Target sequence, DNA polymerase III subunit chi from Pseudomonadota: MTRVDFHFNAPDKFQYGCRLVRKIYRAHHKVLVWCDDAVRLAEFDRMLWTFSQQDFIPHVPATDALATETPVLLAAEPAETPFHEVLVNLGHATPPMFSRFDRLIEVVATDEADRDAARERWRFYRDRGYPLERHDLASERPGTA

Starting sequence of the 63-residue minibinder: DEDDAEYVEMQKKRFKIFLRMLKVKDLSKERENFVKDQLRRILVMLKAYGVPEEEIEKIAKSA

Co-folded model of the target and the binder:
Amino acid sequence: MTRVDFHFNAPDKFQYGCRLVRKIYRAHHKVLVWCDDAVRLAEFDRMLWTFSQQDFIPHVPATDALATETPVLLAAEPAETPFHEVLVNLGHATPPMFSRFDRLIEVVATDEADRDAARERWRFYRDRGYPLERHDLASERPGTA
Amino acid sequence: DEDDAEYVEMQKKRFKIFLRMLKVKDLSKERENFVKDQLRRILVMLKAYGVPEEEIEKIAKSA
Repeated sequence: MTRVDFHFNAPDKFQYGCRLVRKIYRAHHKVLVWCDDAVRLAEFDRMLWTFSQQDFIPHVPATDALATETPVLLAAEPAETPFHEVLVNLGHATPPMFSRFDRLIEVVATDEADRDAARERWRFYRDRGYPLERHDLASERPGTA
Repeated sequence: DEDDAEYVEMQKKRFKIFLRMLKVKDLSKERENFVKDQLRRILVMLKAYGVPEEEIEKIAKSA
């Protein structure tokens, strides 16, 4: 059963997303990053390309010819992936394919619209009995991100 | 030792993926140059960790 982790109070959702992807990648896990807005996903892709020269993380769209060889995949729509380890949601909607994954990480910014959408997703997972955990990024130790 | 071995294996995987990206993707000139620079850095590192030239060539041929 998918384990759902909410990482909330992210002051910059996409910057945090880049650091999260790096952490997962360095732990030798494979990740699908999902955002239900293709324009916003393209912005995230651009950030990931320039995030850090020393930490460049190979990544492609989930529909790309290299998807079967690449540990970090991006999608704006539900997609078949060659792995189901970690799903990271940077969007506002519930990922329709989330239950295929071992872990779902929900990233929540500080603005009210994002927090309201996240409360809807939290209730959705809770009412269906998924294991839920919360990680308050405002209380994290300095330098951990 | 163990950490070095994990690091080296990760760099071999990165080497192959970046070579594949150059071969099969239509990258902008800026991104192409960036990937080529990453390949050069990885090659220097693999040699510094004692990875044999023939093993590096084998990875390149498999890409």

The site centers on the target's Trp49, Phe56, Pro58, Val60 and Leu66, a hydrophobic set accompanied by Tyr25 and the acidic Asp45, Asp64 and Glu69. The binder meets it with helices 1 and 2 and their connecting loop. All structures and binding outcomes here are computed, and none has been checked by experiment. Each mutant is made from and compared with the best design so far, called the parent sequence.

## Mutant 1: position 18

Binder phenylalanine 18, which rests against target Phe56 and Pro58 from helix 1, is changed to tyrosine. Predicted binding is reduced. No reliable pose emerges, but the added hydroxyl may be hard to accommodate against these nonpolar rings.

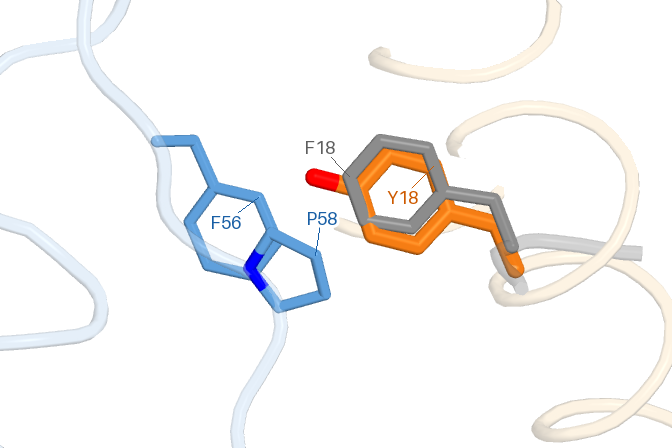
Phenylalanine 18 to tyrosine beside Phe56 and Pro58, with the old side chain gray, the new one orange and target residues blue. Dashes in these pictures mark polar contacts in a single prediction; the discussion ignores those that don't recur across predictions.

## Mutant 2: position 17

The swap of isoleucine 17 to lysine alters a helix 1 contact with target Pro58. The mutant ranks far lower. Its placement is uncertain; a charged side chain is probably a poor cover for the proline ring.

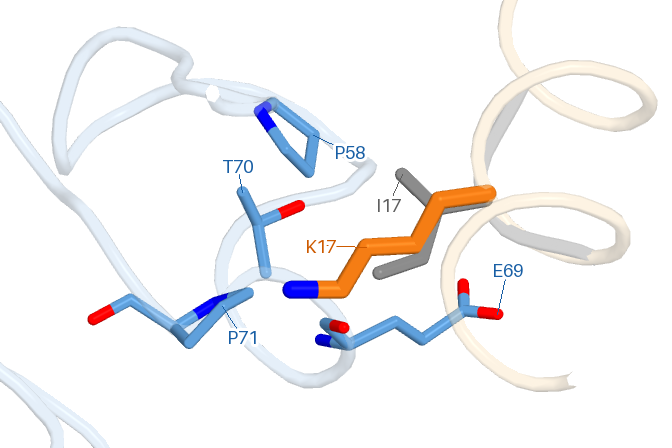
Isoleucine 17 to lysine, overlaid on the parent pose near target Pro58, Glu69, Thr70 and Pro71.

## Mutant 3: position 18

Changing phenylalanine 18 to glutamine replaces the ring facing target Phe56 and Pro58. The modelled interaction gets much weaker, with no dependable pose. A flexible amide likely cannot supply the broad packing face of a ring.

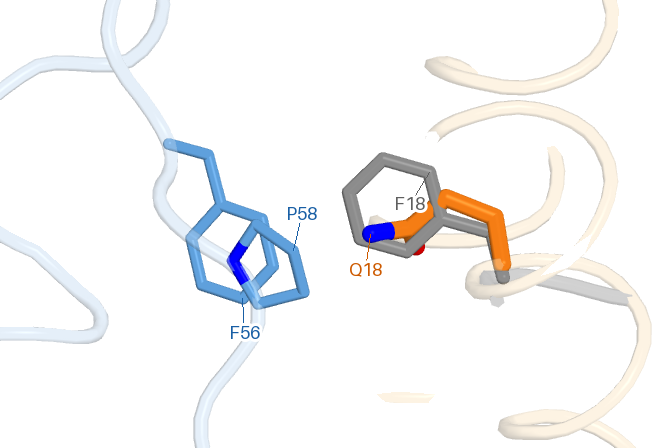
Phenylalanine 18 to glutamine, overlaid on the parent pose beside target Phe56 and Pro58.

## Mutant 4: positions 18 and 24

Two helix 1 swaps come together: phenylalanine 18 to asparagine, opposite target Phe56 and Pro58, and valine 24 to serine, opposite target Leu66. Predicted binding is sharply reduced, and the binder cannot be placed with confidence. Both remove nonpolar surface, so either could be responsible.

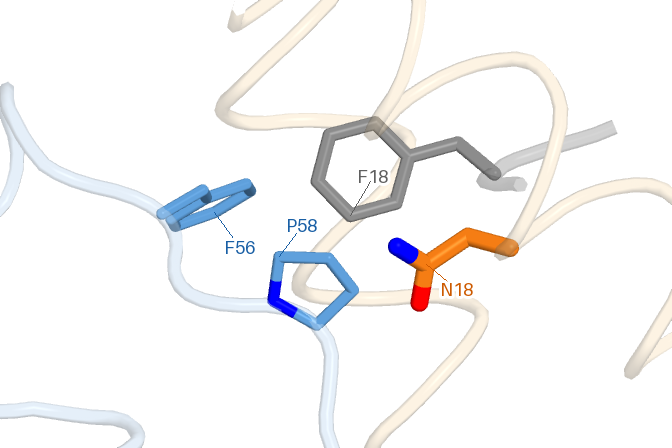
Phenylalanine 18 to asparagine beside target Phe56 and Pro58.

## Mutant 5: positions 18, 35 and 53

Here phenylalanine 18 to asparagine accompanies valine 35 to alanine and glutamate 53 to aspartate. Binder Phe18 touches target Phe56 and Pro58, Val35 in helix 2 touches target Trp49, and Glu53 in helix 3 has no steady partner. The combination ranks far lower. No trustworthy pose results, though poorer packing on the target's aromatic rings is a plausible cause.

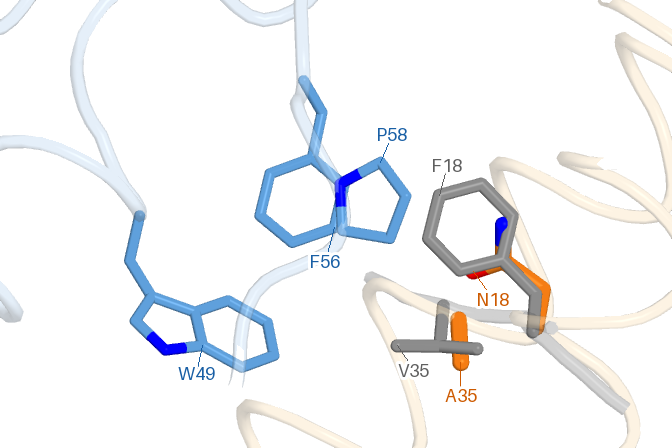
Phenylalanine 18 to asparagine and valine 35 to alanine, overlaid on the parent pose with target Trp49, Phe56 and Pro58.

## Mutant 6: position 21

In helix 1, methionine 21 to isoleucine changes a residue that reaches both Trp49 and Leu66 of the target. This is expected to reduce affinity. The pose is unresolved, but a shorter, branched side chain may lack methionine's reach and flexibility.

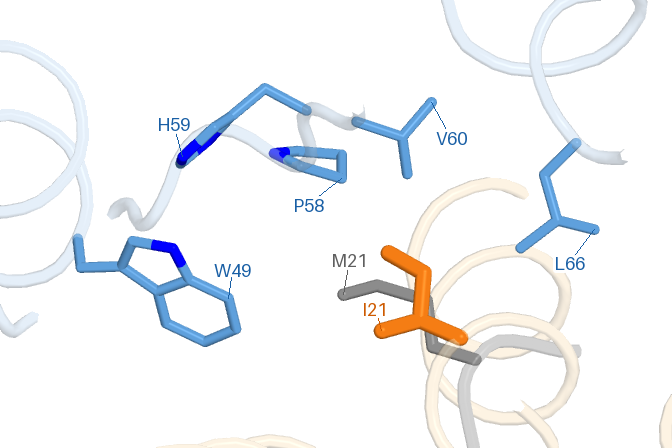
Methionine 21 to isoleucine among target Trp49, Pro58, Val60 and Leu66.

## Mutant 7: positions 11, 25 and 38

This mutant combines glutamine 11 to leucine, lysine 25 to serine and glutamine 38 to tyrosine. Binder Gln11 in helix 1 has no steady contact, while Lys25 in the loop lies against target Val60 and Leu66 and forms a salt bridge with Asp64. From helix 2, Gln38 touches target Phe56 and hydrogen-bonds to the Gln53 backbone. Predicted binding is greatly improved, and this becomes the parent sequence.

In a shifted pose, binder Leu11 meets target Phe56, and Ser25 hydrogen-bonds to target Asp64. Binder Tyr38 lies against target Trp49 and Phe56 and bonds to the Trp49 backbone. Elsewhere, binder Tyr7 gains a bond to the target's Gln54 backbone, while binder Met10 and Met21 lose some packing. Fuller coverage of the aromatic rings may explain the gain, but no single swap can be credited.

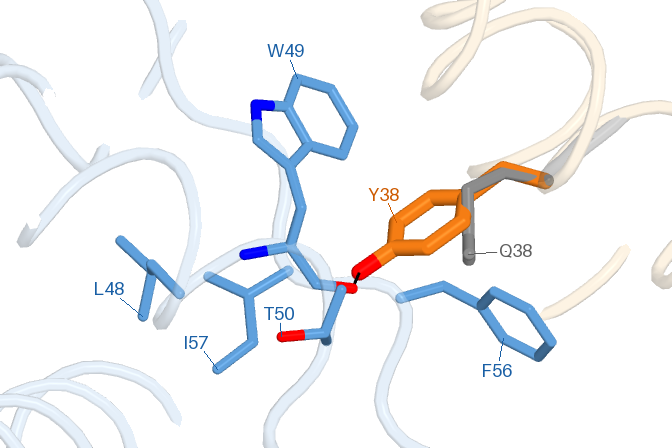
Glutamine 38 to tyrosine near target Trp49 and Phe56, with the old binder overlaid on the new pose.

## Mutant 8: position 25

The swap of serine 25 to asparagine alters the loop residue bonded to target Asp64. The modelled interaction gets weaker. Asn25 finds no steady partner, suggesting that serine's short hydroxyl is better placed for this hydrogen bond.

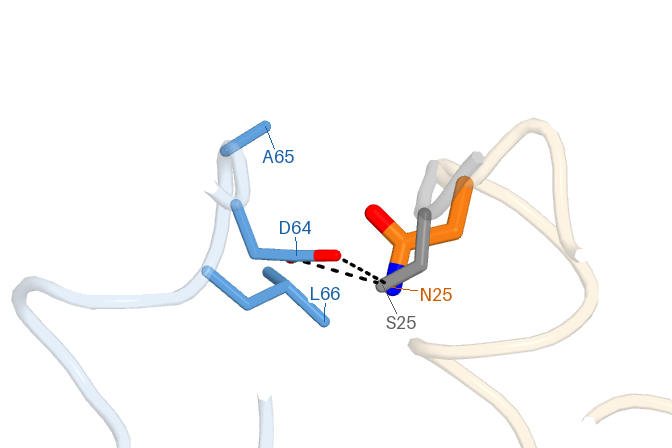
Serine 25 to asparagine beside target Asp64, Ala65 and Leu66.

## Mutant 9: position 25

The same partner of target Asp64 now changes from serine 25 to tyrosine. A large reduction in affinity is expected. Without a reliable pose the cause is uncertain, but the bulky ring may crowd the loop and carry its hydroxyl too far out.

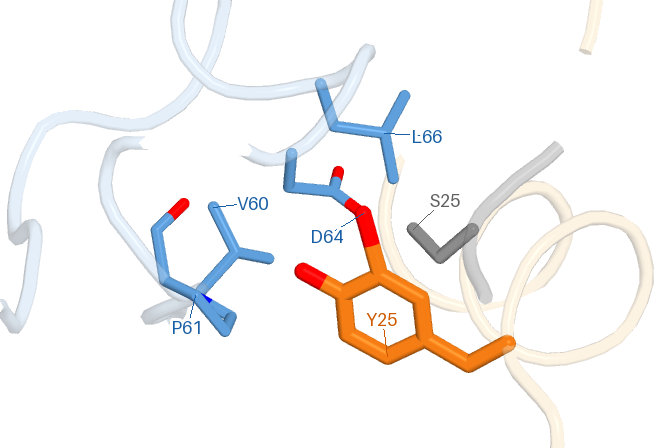
Binder serine 25 to tyrosine near target Val60, Pro61, Asp64 and Leu66.

## Mutant 10: positions 18, 34 and 38

The swaps are phenylalanine 18 to glycine, phenylalanine 34 to tyrosine and tyrosine 38 to arginine. All three old rings touch target Trp49. Phe18 also meets target Phe56 and Pro58, Phe34 in helix 2 meets target Arg46 and Thr50, and Tyr38 meets target Phe56. The mutant ranks far lower.

The binder shifts, with Tyr34 bonding to the target backbone at Ser52 and Asp55, and Arg38 doing so at Gln53. Both touch target Phe56, but Gly18 only grazes it and binder Leu11 loses it. The new bonds apparently cannot offset the lost packing.

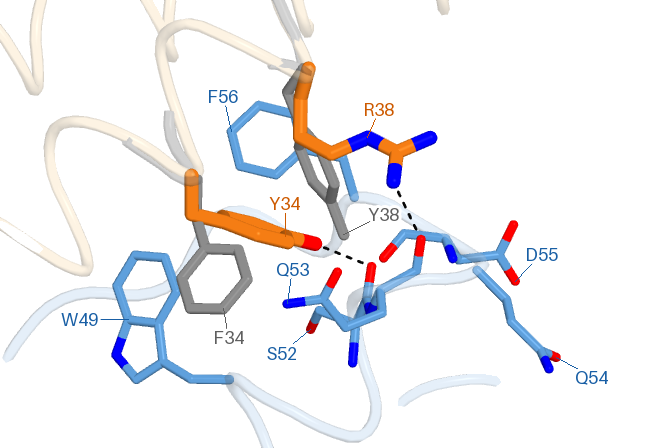
Phenylalanine 34 to tyrosine and tyrosine 38 to arginine near target Trp49 and Ser52 through Phe56, with the old binder overlaid on the new pose.

## Mutant 11: positions 20 and 31

Arginine 20 to serine is paired with arginine 31 to histidine. Arg20 in helix 1 touches target Leu66 and forms a salt bridge with Glu69; Arg31 in helix 2 engages target Asp45, Trp49 and the His59 backbone. Predicted binding is strongly reduced, and no clear pose remains. Removing two long, positive side chains opposite acidic residues is a likely cause.

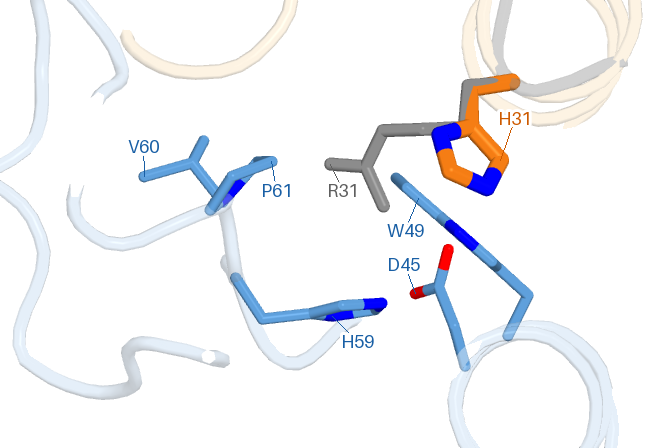
Arginine 31 to histidine, overlaid on the parent pose near target Asp45, Trp49 and His59.

## Mutant 12: positions 21 and 34

Methionine 21 to arginine comes with phenylalanine 34 to tyrosine. Met21 covers target Pro58, Val60 and Leu66, and Phe34 covers target Arg46, Trp49 and Thr50. The modelled interaction gets far weaker. Arg21 bonds to the target's His59 backbone but leaves Pro58, Tyr34 leaves target Thr50, and binder Arg31 loses target Trp49 and His59. The new charge may suit this nonpolar patch poorly and displace Arg31, although neither swap is isolated.

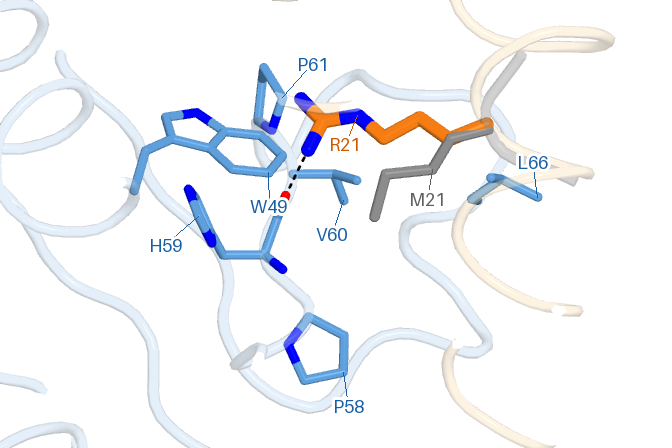
Methionine 21 to arginine among target Trp49, Pro58, His59, Val60 and Leu66.

## Mutant 13: position 14

Changing arginine 14 to valine replaces a helix 1 residue that lies across target Tyr25, Phe56 and Pro58, hydrogen-bonding to Tyr25 and the Phe56 backbone. The mutant ranks higher and becomes the parent sequence. Val14 touches only target Pro58, so the contacts do not explain the gain. Perhaps partly burying arginine costs more than its bonds return.

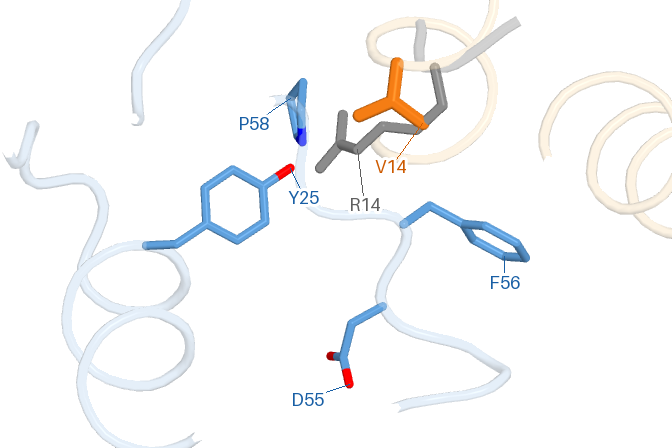
Arginine 14 to valine beside target Tyr25, Asp55, Phe56 and Pro58.

## Mutant 14: positions 3 and 14

In helix 1, aspartate 3 to glutamate changes a residue without steady contacts, and valine 14 to alanine changes one touching target Pro58. The pair is expected to enhance affinity, and both swaps are carried forward. Glu3 remains unengaged and Ala14 keeps the proline contact, while binder Glu6 bonds to target His28 and binder Met10 regains target Tyr25. A smaller residue 14 may let the helix settle better, though Glu3 could contribute.

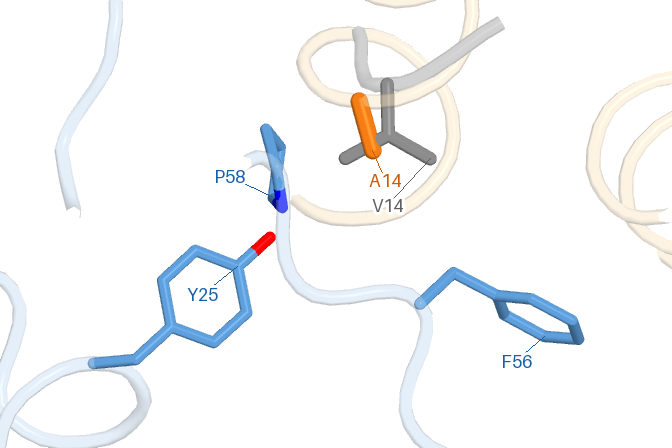
Valine 14 to alanine beside target Tyr25, Phe56 and Pro58.

## Mutant 15: positions 17 and 34

Isoleucine 17 to arginine, facing target Pro58, joins phenylalanine 34 to tryptophan, facing target Trp49 and Thr50. Predicted binding is greatly reduced, leaving no credible pose. The result echoes lysine at position 17 and suggests that positive charge is unwelcome there, but the larger ring could also interfere.

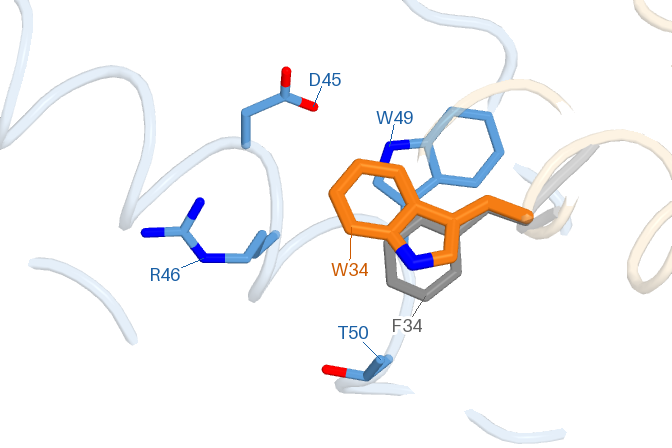
Phenylalanine 34 to tryptophan, overlaid on the parent pose near target Asp45, Arg46, Trp49 and Thr50.

## Mutant 16: positions 10, 11 and 18

Helix 1 receives methionine 10 to serine, leucine 11 to phenylalanine and phenylalanine 18 to valine. On the target, the first touches Tyr25 and His28, the second Phe56, and the third Trp49, Phe56 and Pro58. This mutant ranks much lower. Ser10 scarcely reaches target Tyr25, Phe11 keeps target Phe56, and Val18 retains only target Pro58. Binder Tyr7 and Tyr38 also lose their bonds to the target backbone. The two smaller side chains probably leave gaps.

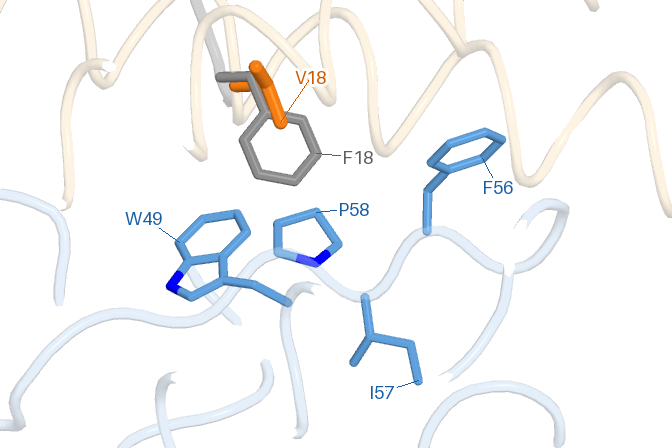
Phenylalanine 18 to valine among target Trp49, Phe56, Ile57 and Pro58.

## Mutant 17: positions 5 and 34

Alanine 5 to glutamate, at a helix 1 position without steady contacts, accompanies phenylalanine 34 to lysine, opposite target Trp49 and Thr50. Predicted binding is essentially unchanged, and the parent sequence stays. Lys34 still lies against target Trp49, so its aliphatic stem may stand in for the ring.

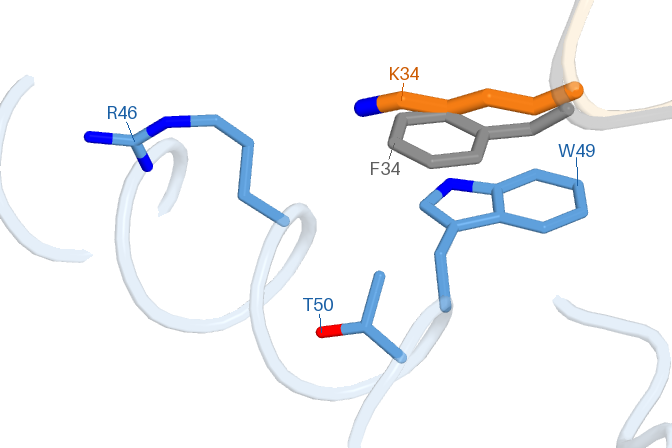
Phenylalanine 34 to lysine beside target Arg46, Trp49 and Thr50.

## Mutant 18: position 31

The swap of arginine 31 to methionine replaces a residue that pairs with target Asp45, touches Trp49 and bonds to the His59 backbone. The mutant ranks about level and is not retained. Met31 keeps only the Trp49 contact, suggesting that packing matters more here than the polar bonds.

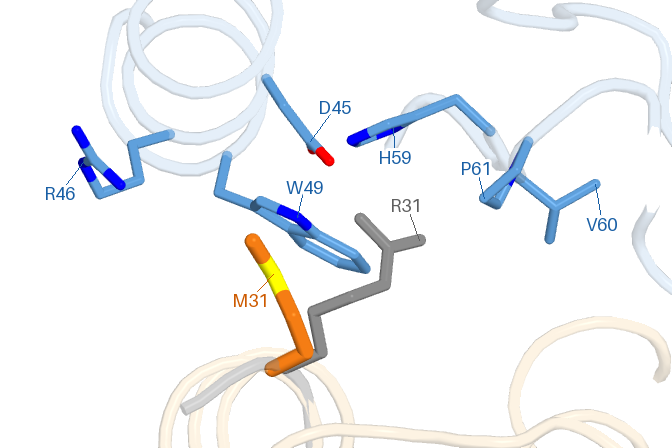
Arginine 31 to methionine near target Asp45, Trp49 and His59.

## Mutant 19: position 18

Phenylalanine 18 to histidine changes the ring set against target Trp49, Phe56 and Pro58. The modelled interaction is about as strong as before, and the parent sequence is kept. His18 touches target Trp49 and Pro58, and binder Tyr38 gains a bond to the target's Leu48 backbone. A compact, flat ring may suffice even when polar, although the tyrosine and glutamine swaps had a different parent.

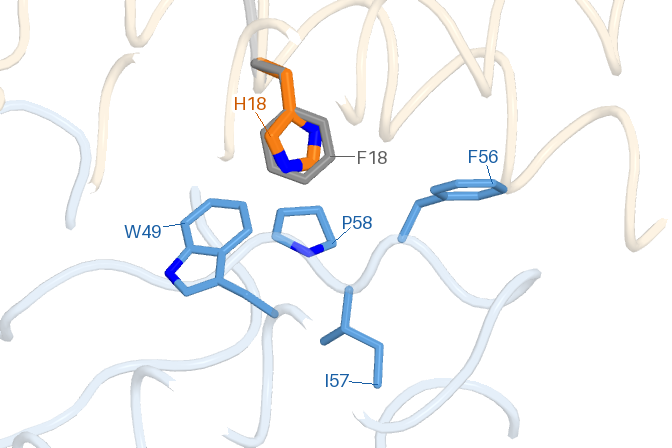
Phenylalanine 18 to histidine among target Trp49, Phe56, Ile57 and Pro58.

## The resulting design

Mutant 14 is the best overall and ranks far higher than the start: DEEDAEYVEMLKKAFKIFLRMLKVSDLSKERENFVKDYLRRILVMLKAYGVPEEEIEKIAKSA

It differs from the start at Glu3, Leu11, Ala14, Ser25 and Tyr38, and its interface is predicted with confidence.

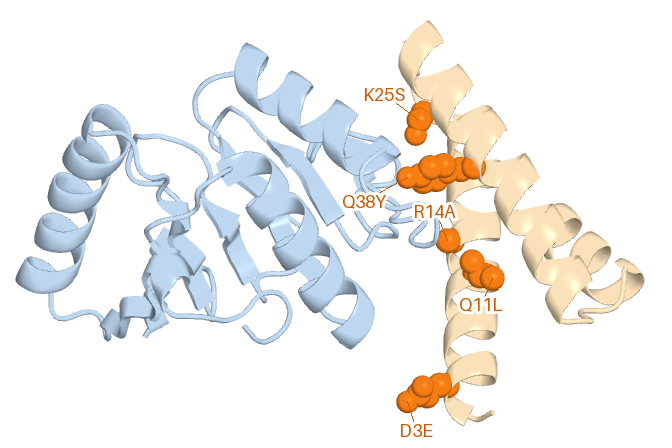
The whole final complex, with the target pale blue, the binder pale orange and side chains that differ from the start as orange spheres.

The predictions favor a binder that covers the target's Trp49, Phe56, Pro58 and Leu66 with well-fitted, mostly nonpolar side chains. On binder helix 1, that means a compact aromatic ring at 18, isoleucine at 17, flexible methionine at 21 and a small nonpolar residue at 14. Binder Leu11 and Tyr38 against target Phe56 are favored as a set with Ser25, whose short hydroxyl reaches target Asp64. Binder Met10, Arg20, Val24 and Val35 add contacts, though none is tested alone. Positions 31 and 34 are more permissive, accepting methionine and lysine respectively while still covering target Trp49.

The predictions disfavor tyrosine or a ringless residue at binder position 18, positive charge at 17, isoleucine and possibly arginine at 21, asparagine or tyrosine at 25, and replacing Arg20 and Arg31 together with shorter residues. Across these mutants, shape and nonpolar coverage appear to matter more than additional hydrogen bonds.